# Side-chain swaps in a minibinder against a Bacteroidota cupin domain-containing protein

The target was a cupin domain-containing protein from Bacteroidota: MKTPIQKTAIPDSKTFLIHELTDPYFDPNWHFHKEYQLFVVLKGTGTRFIGNNISHFEPGDMVFTGSNLPHVWRSDEQYFKDPAIRIHGIVVYFSEEFMGNIFLNKEEMINIKELFQRSNRGLDISGATKGFVLGK

The starting binder had 86 residues: MDDDDFEFDPDLFELLSSDPRNNVIYLKPASDPELKERLRRWFLRFLENIYRADRAGGARRARARRRRLRQIRAPRRAARRRRRRR

All structures and binding effects described here were computed, and would need experiments to confirm them.

## S18Y + K28R + L44E + E48Q

Predicted binding to the target improved under S18Y + K28R + L44E + E48Q. On the binder's second helix, E48 had lacked a steady partner, whereas Q48 hydrogen-bonded to target N111 and the backbone of E108. An amide can donate a hydrogen bond where a carboxylate cannot, which may have helped. L44E gave up packing against target L104 and E108, position 18 stayed off the interface, and R28 only grazed target K14, as the lysine had. No swap could be credited alone, and all four entered the parent sequence, the best design so far.

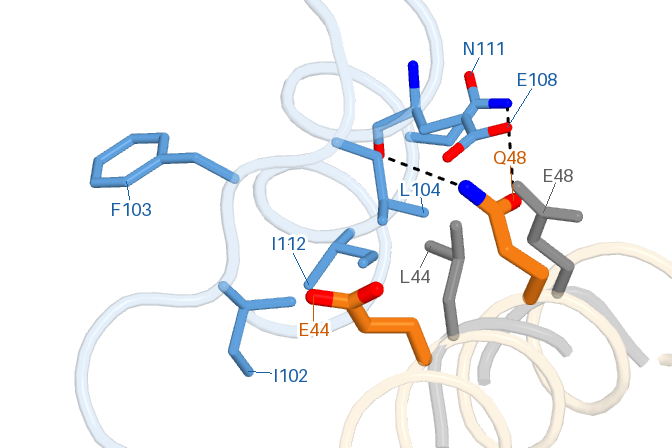
L44E and E48Q near target L104, E108 and N111, with old side chains gray, new ones orange and target residues blue. Here and below, any dashes link polar atoms that lie close in one sampled model; the discussion ignores those that don't recur across predictions.

## F46Y + I72L

With F46Y + I72L introduced, the computed affinity fell sharply. Binder F46, on the second helix, had rested against target L38 and F94. The tyrosine lay against target F16 and F132 instead, and binder F6 and F8 lost their backbone hydrogen bonds to target G131 and V133. Position 72, on the third helix, made no lasting contact either way, which pointed to the tyrosine as the cause. The mutant was dropped.

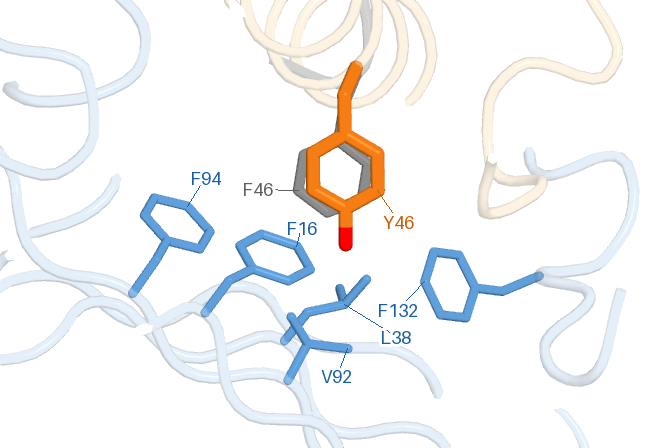
F46Y among target F16, L38, V92, F94 and F132.

## R28W + E44D

Once R28W + E44D was in the sequence, the expected affinity was far lower. Binder R28, in a loop, had only brushed target K14, and E44 had done the same with target I102 and F103. Such light contacts did not explain the loss, and the mutant could not be placed reliably on the target. Neither swap was kept.

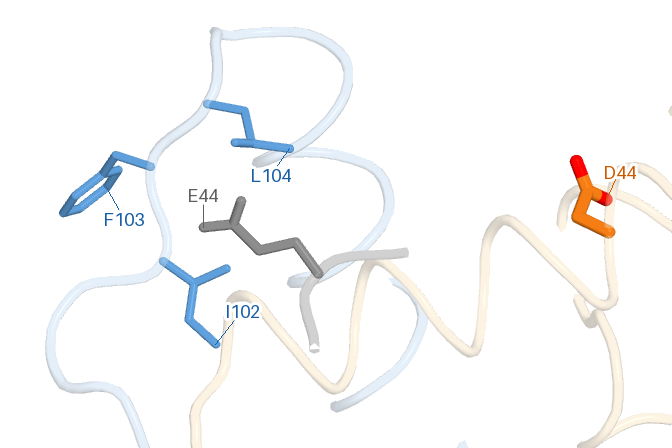
E44D laid onto the parent's pose, beside target I102, F103 and L104.

## F46Y

The modelled effect of F46Y alone on binding was strongly negative. The ring again left target L38 and F94 for F16, while binder F6 came off target M62 and binder L27 off target I18. The added hydroxyl was thus enough to do the damage, probably because burying it among nonpolar side chains cost more than shifting the ring. The parent sequence retained F46.

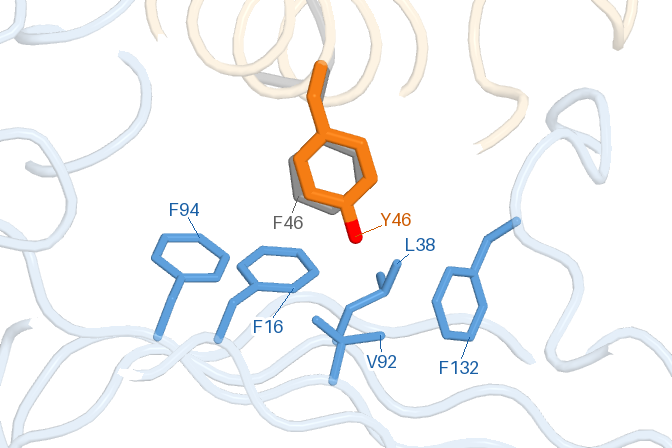
The single swap F46Y, with target F16, L38 and F94.

## Y51E

The Y51E mutant showed much poorer predicted binding and was discarded. Binder Y51, on the second helix, had hydrogen-bonded to target N111 and E114 while packing against both and L115. No dependable structure emerged for the mutant, but glutamate would remove the ring's packing surface and bring a negative charge near target E114.

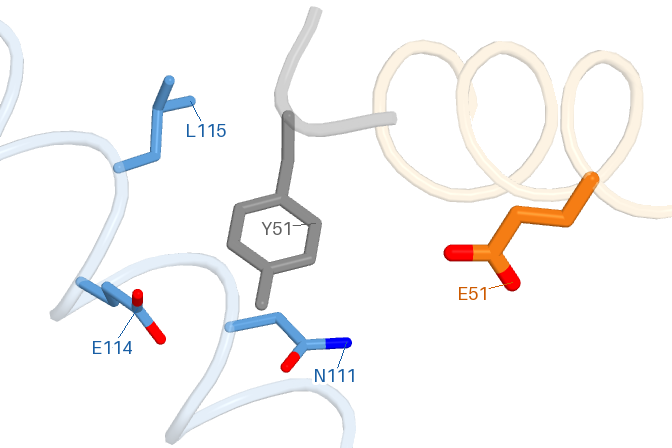
Y51E overlaid on the parent's pose, with target N111, E114 and L115.

## F6Y + L27F + F43M + R61D

Under F6Y + L27F + F43M + R61D, computed binding was severely impaired. Binder F6 had nestled against target M62, A128, G131 and F132, and L27, in the second strand, had paired with the backbone of target F16. Binder F43 had filled a hydrophobic cluster of target F16, F94, F98 and M99, while R61 scarcely reached target D124. Reshaping several fitted side chains plausibly spoiled the packing, but the mutant's placement was too uncertain to tell. None of the swaps went forward.

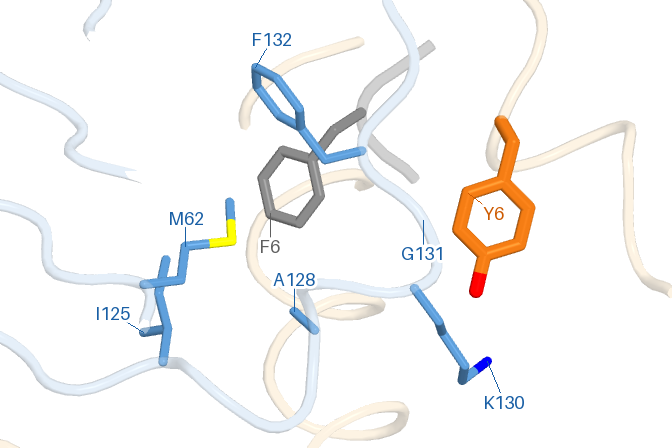
F6Y laid onto the parent's pose, near target M62, A128, G131 and F132.

## D3E + F8L

With D3E + F8L introduced, predicted affinity held about steady. In the binder's N-terminal loop, F8 had packed against target F16, I18 and L134 and made a backbone hydrogen bond to V133, whereas leucine merely skimmed target I18 and K136. D3E removed a faint contact with target G131. The tolerance suggested that F8 contributed less than its contacts implied. The parent sequence stayed as it was.

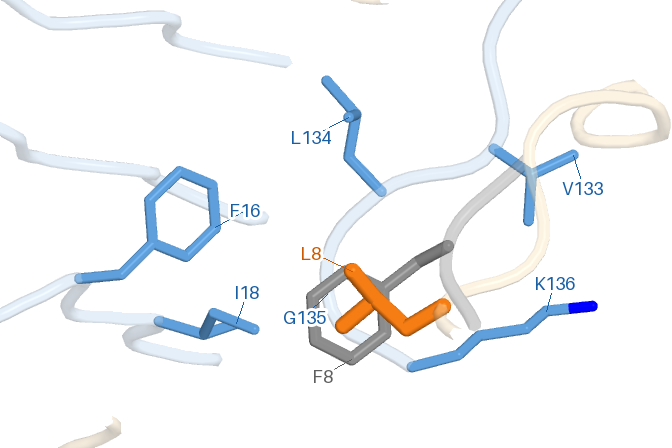
F8L beside target F16, I18, V133, L134 and K136.

## L39A + E44L

Once L39A + E44L was in place, modelled affinity was much lower. Restoring leucine at binder position 44 gave packing against target F103, E108 and I112. Alanine at 39, earlier in the same helix, lost the leucine's hold on target F98 and M99, and binder F13 and R40 also let go of that patch. These losses probably outweighed the gain, although neither swap was tested alone. Both were left behind.

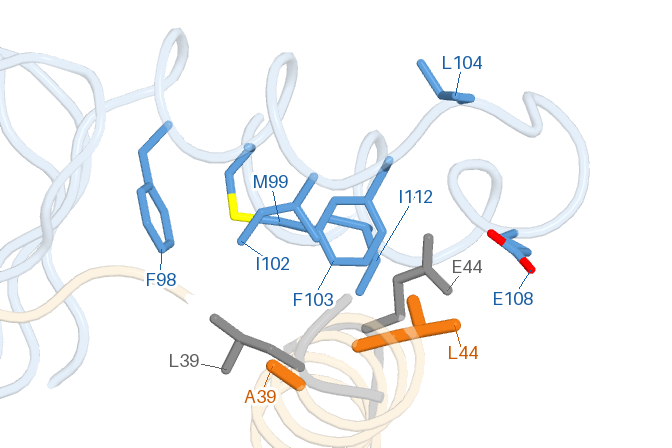
E44L and L39A with target F98, M99, F103, E108 and I112.

## P29L

The effect of P29L on predicted binding was strongly negative. Binder P29 had sat against target F98 and M99, in the loop between the second strand and second helix. Leucine is also hydrophobic, yet it gave no well-defined complex, so proline's compact shape or its restraint on the backbone may have mattered. The proline stayed.

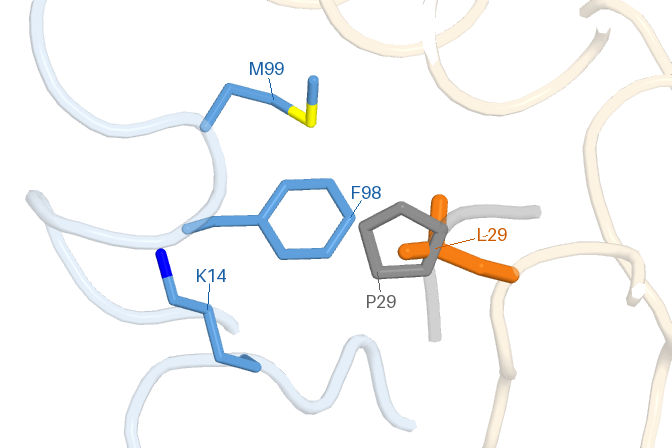
P29L superposed on the parent's pose, near target K14, F98 and M99.

## K36D

The K36D mutant showed far poorer computed binding and was set aside. Binder K36 had made only glancing contact with target M99, too little to explain the result, and the mutant's position on the target was unresolved. Aspartate shortens the side chain and reverses its charge, either of which could have disturbed this end of the second helix.

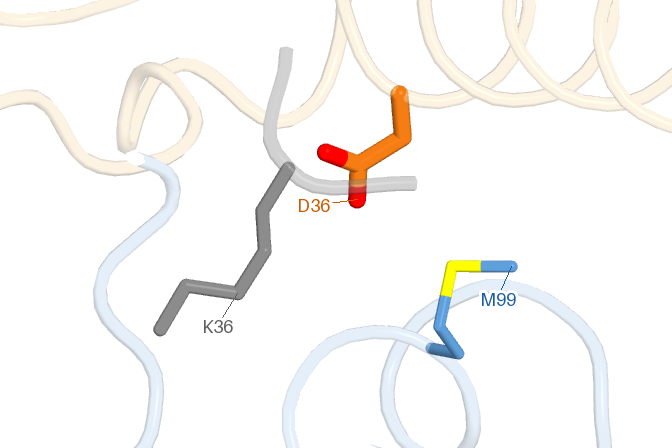
K36D next to target M99.

## L27I + L47F

Binding was predicted to be badly impaired under L27I + L47F. Binder L47 had fitted among target F94, I112, L115 and F116, and binder L27 against target F16 and I18. A phenyl ring may have overfilled the first site, or isoleucine's branching may have suited the second poorly. With no trustworthy complex, the two explanations could not be separated. Both leucines remained.

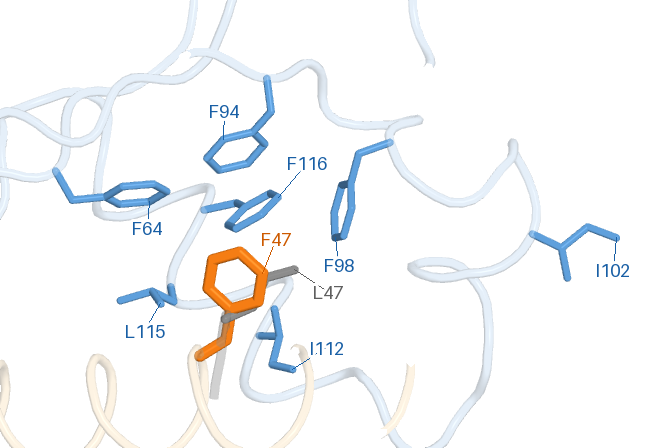
L47F amid target F64, F94, I112, L115 and F116.

## N22P + R28K

With N22P + R28K introduced, the expected affinity fell. Proline, just before the binder's second strand, kept the backbone hydrogen bond to target H19 and added packing against it, while K28 touched target K14 as lightly as arginine had. Binder N23 and R40 even gained hydrogen bonds, so the contacts did not account for the decline. The parent sequence was unchanged.

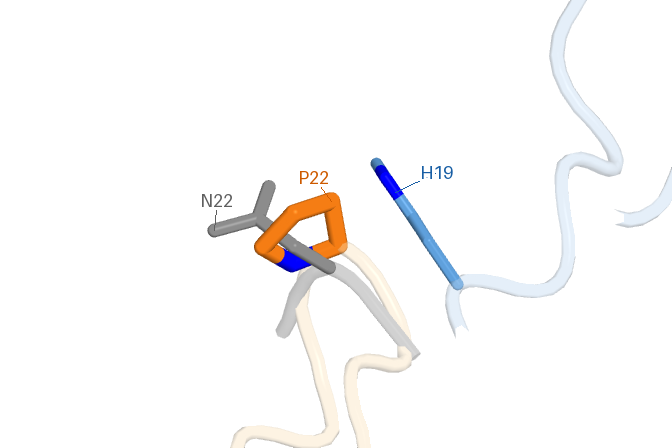
N22P beside target H19.

## A30S + I72L

Once A30S + I72L was in the sequence, predicted affinity was higher. Neither binder position, 30 in the loop or 72 in the third helix, held a steady contact with the target before or after. An effect on the binder's own conformation was possible, but the interface offered no explanation. Both swaps joined the parent sequence.

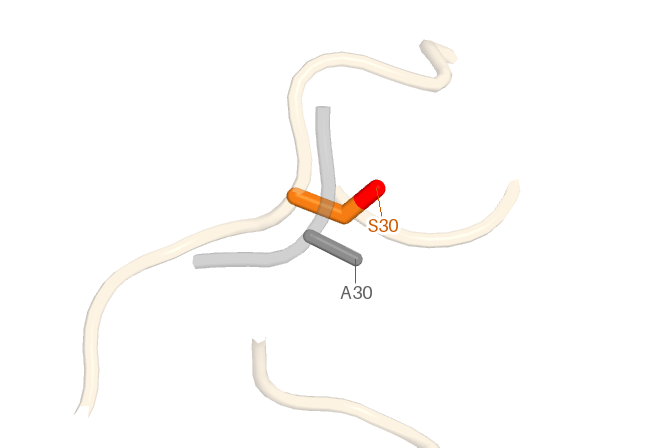
A30S, with no target residue close enough to be drawn.

## F8Y + F13I + V24Y + R61H

The computed effect of F8Y + F13I + V24Y + R61H on binding was heavily negative. Binder F8 had lain against target F16, I18, F132 and L134, and F13, on the first helix, against target F16 and F98. Binder V24 had met target L17 and H19, while R61 hardly reached D124. Losing the ring at 13 or crowding the strand at 24 could have hurt, but there was no credible structure to check. The mutant was not retained.

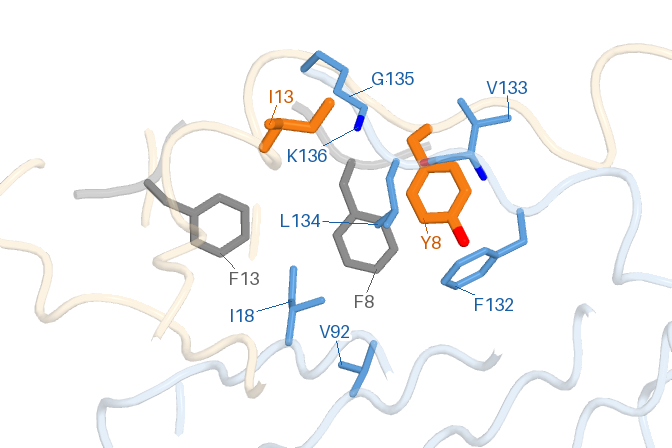
F8Y and F13I laid onto the parent's pose, with target I18, F132, V133 and L134.

## L27R + R40N + F43L + R61E

The L27R + R40N + F43L + R61E mutant showed much poorer modelled binding and was also dropped. Binder L27 and F43 had both packed against target F16, with F43 reaching F94, F98, M99 and I102 too. Binder R40 had leaned on target M99, and R61 had grazed D124. The mutant's pose was uncertain, but a charge at 27 and a smaller side chain at 43 seemed poor matches for this nonpolar surface.

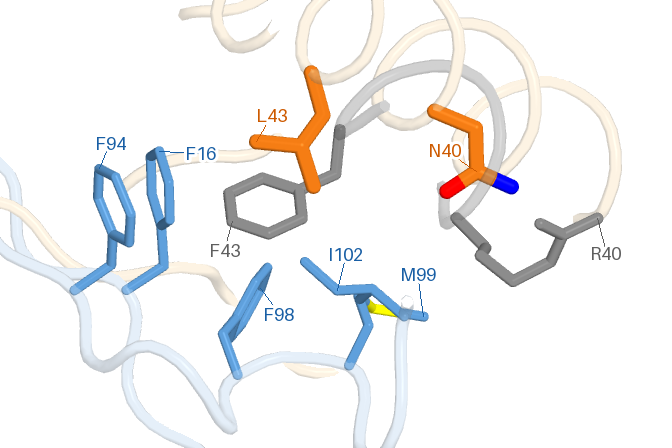
F43L and R40N overlaid on the parent's pose, near target F16, F94, F98 and M99.

## R68I

Under R68I, predicted binding improved. Arginine, on the binder's third helix, had found no steady partner, whereas isoleucine lightly touched target L38, M62 and I125. The pose also shifted: binder P29 gained packing with target K14, R40 with target F103 and F46 with target V92, while binder F6 left target M62, A128 and G131. A nonpolar side chain probably let the helix settle against a surface unsuited to arginine, so the benefit may have come partly from the rearrangement. R68I was carried forward.

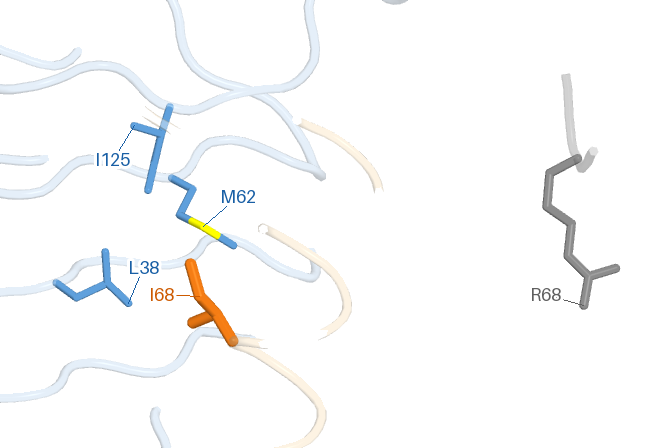
R68I near target L38, M62 and I125, with the old binder laid onto the new pose.

## L39R + R40H + F46L + I50V

With L39R + R40H + F46L + I50V introduced, computed affinity fell steeply. Along the binder's second helix, R39 kept only a trace of the leucine's contact with target F98, H40 lost target M99 and F103, and L46 lost target F16, L38 and V92. V50 still met target F64 and L115. The binder's strand loosened too, as L27 lost its backbone bond to target F16. New hydrogen bonds from binder G58 and R61 apparently could not compensate, and the parent sequence stood.

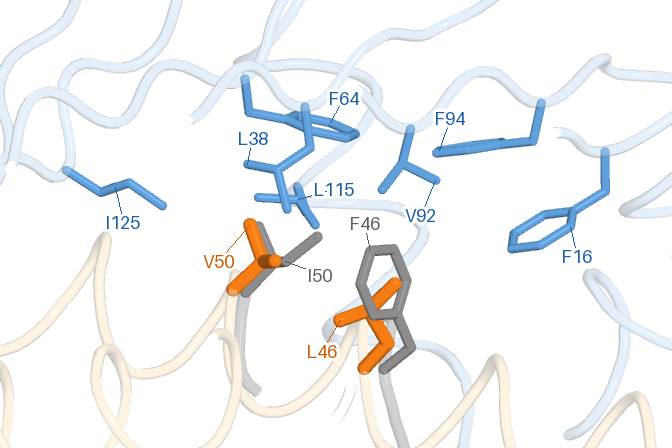
I50V and F46L with target F16, L38, F64, V92 and L115.

## R40I

Once R40I was in the sequence, predicted affinity was essentially unchanged. Isoleucine lost the arginine's packing against target M99 and F103. Binder K36 and R61 also shed packing, while binder I25 gained some with target I18. The R40 contacts therefore looked dispensable in this setting, but the swap brought no advantage and was not adopted.

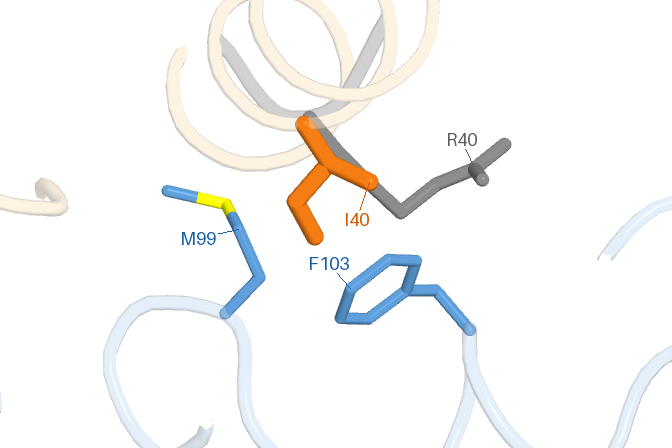
R40I beside target M99 and F103.

## S18Y + K28R + A30S + L44E + E48Q + R68I + I72L

The best design carried these seven swaps and was predicted to bind far better than the start, with a confidently modelled interface: MDDDDFEFDPDLFELLSYDPRNNVIYLRPSSDPELKERLRRWFERFLQNIYRADRAGGARRARARRRILRQLRAPRRAARRRRRRR

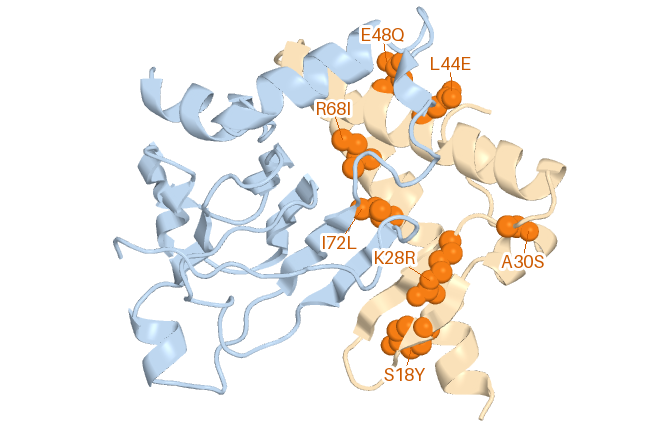
The whole final complex, with the target pale blue, the binder pale orange and side chains that differ from the start as orange spheres.

## What the target wanted from a binder

The predictions favored a binder strand whose N23, I25 and L27 paired backbone to backbone with target E20, I18 and F16, followed by proline at 29. On the second helix they favored a closely fitted hydrophobic face: L39 and F43 against target F98 and M99, F46 against target L38 and V92, L47 against target F94, I112 and F116, and I50 against target F64 and L115. At the rim, binder Y51 combined ring packing with a hydrogen bond to target N111, and binder D54 and R55 formed salt bridges with target R118 and E114.

On the third helix, isoleucine was favored over arginine at 68. In the final model, binder L69 rested on target M62 and the once idle L72 on target I18 and V92, while the binder's N-terminal loop no longer figured among the main contacts.

The clearest things to avoid, each predicted to be costly alone, were a hydroxyl on the ring at binder position 46, glutamate at 51, leucine at 29 and aspartate at 36. Mutants that resized or charged the hydrophobic side chains at 27, 39, 43 or 47 also fared poorly, though always with other swaps present. The predicted gains all came from changes around that core that left its residues in place.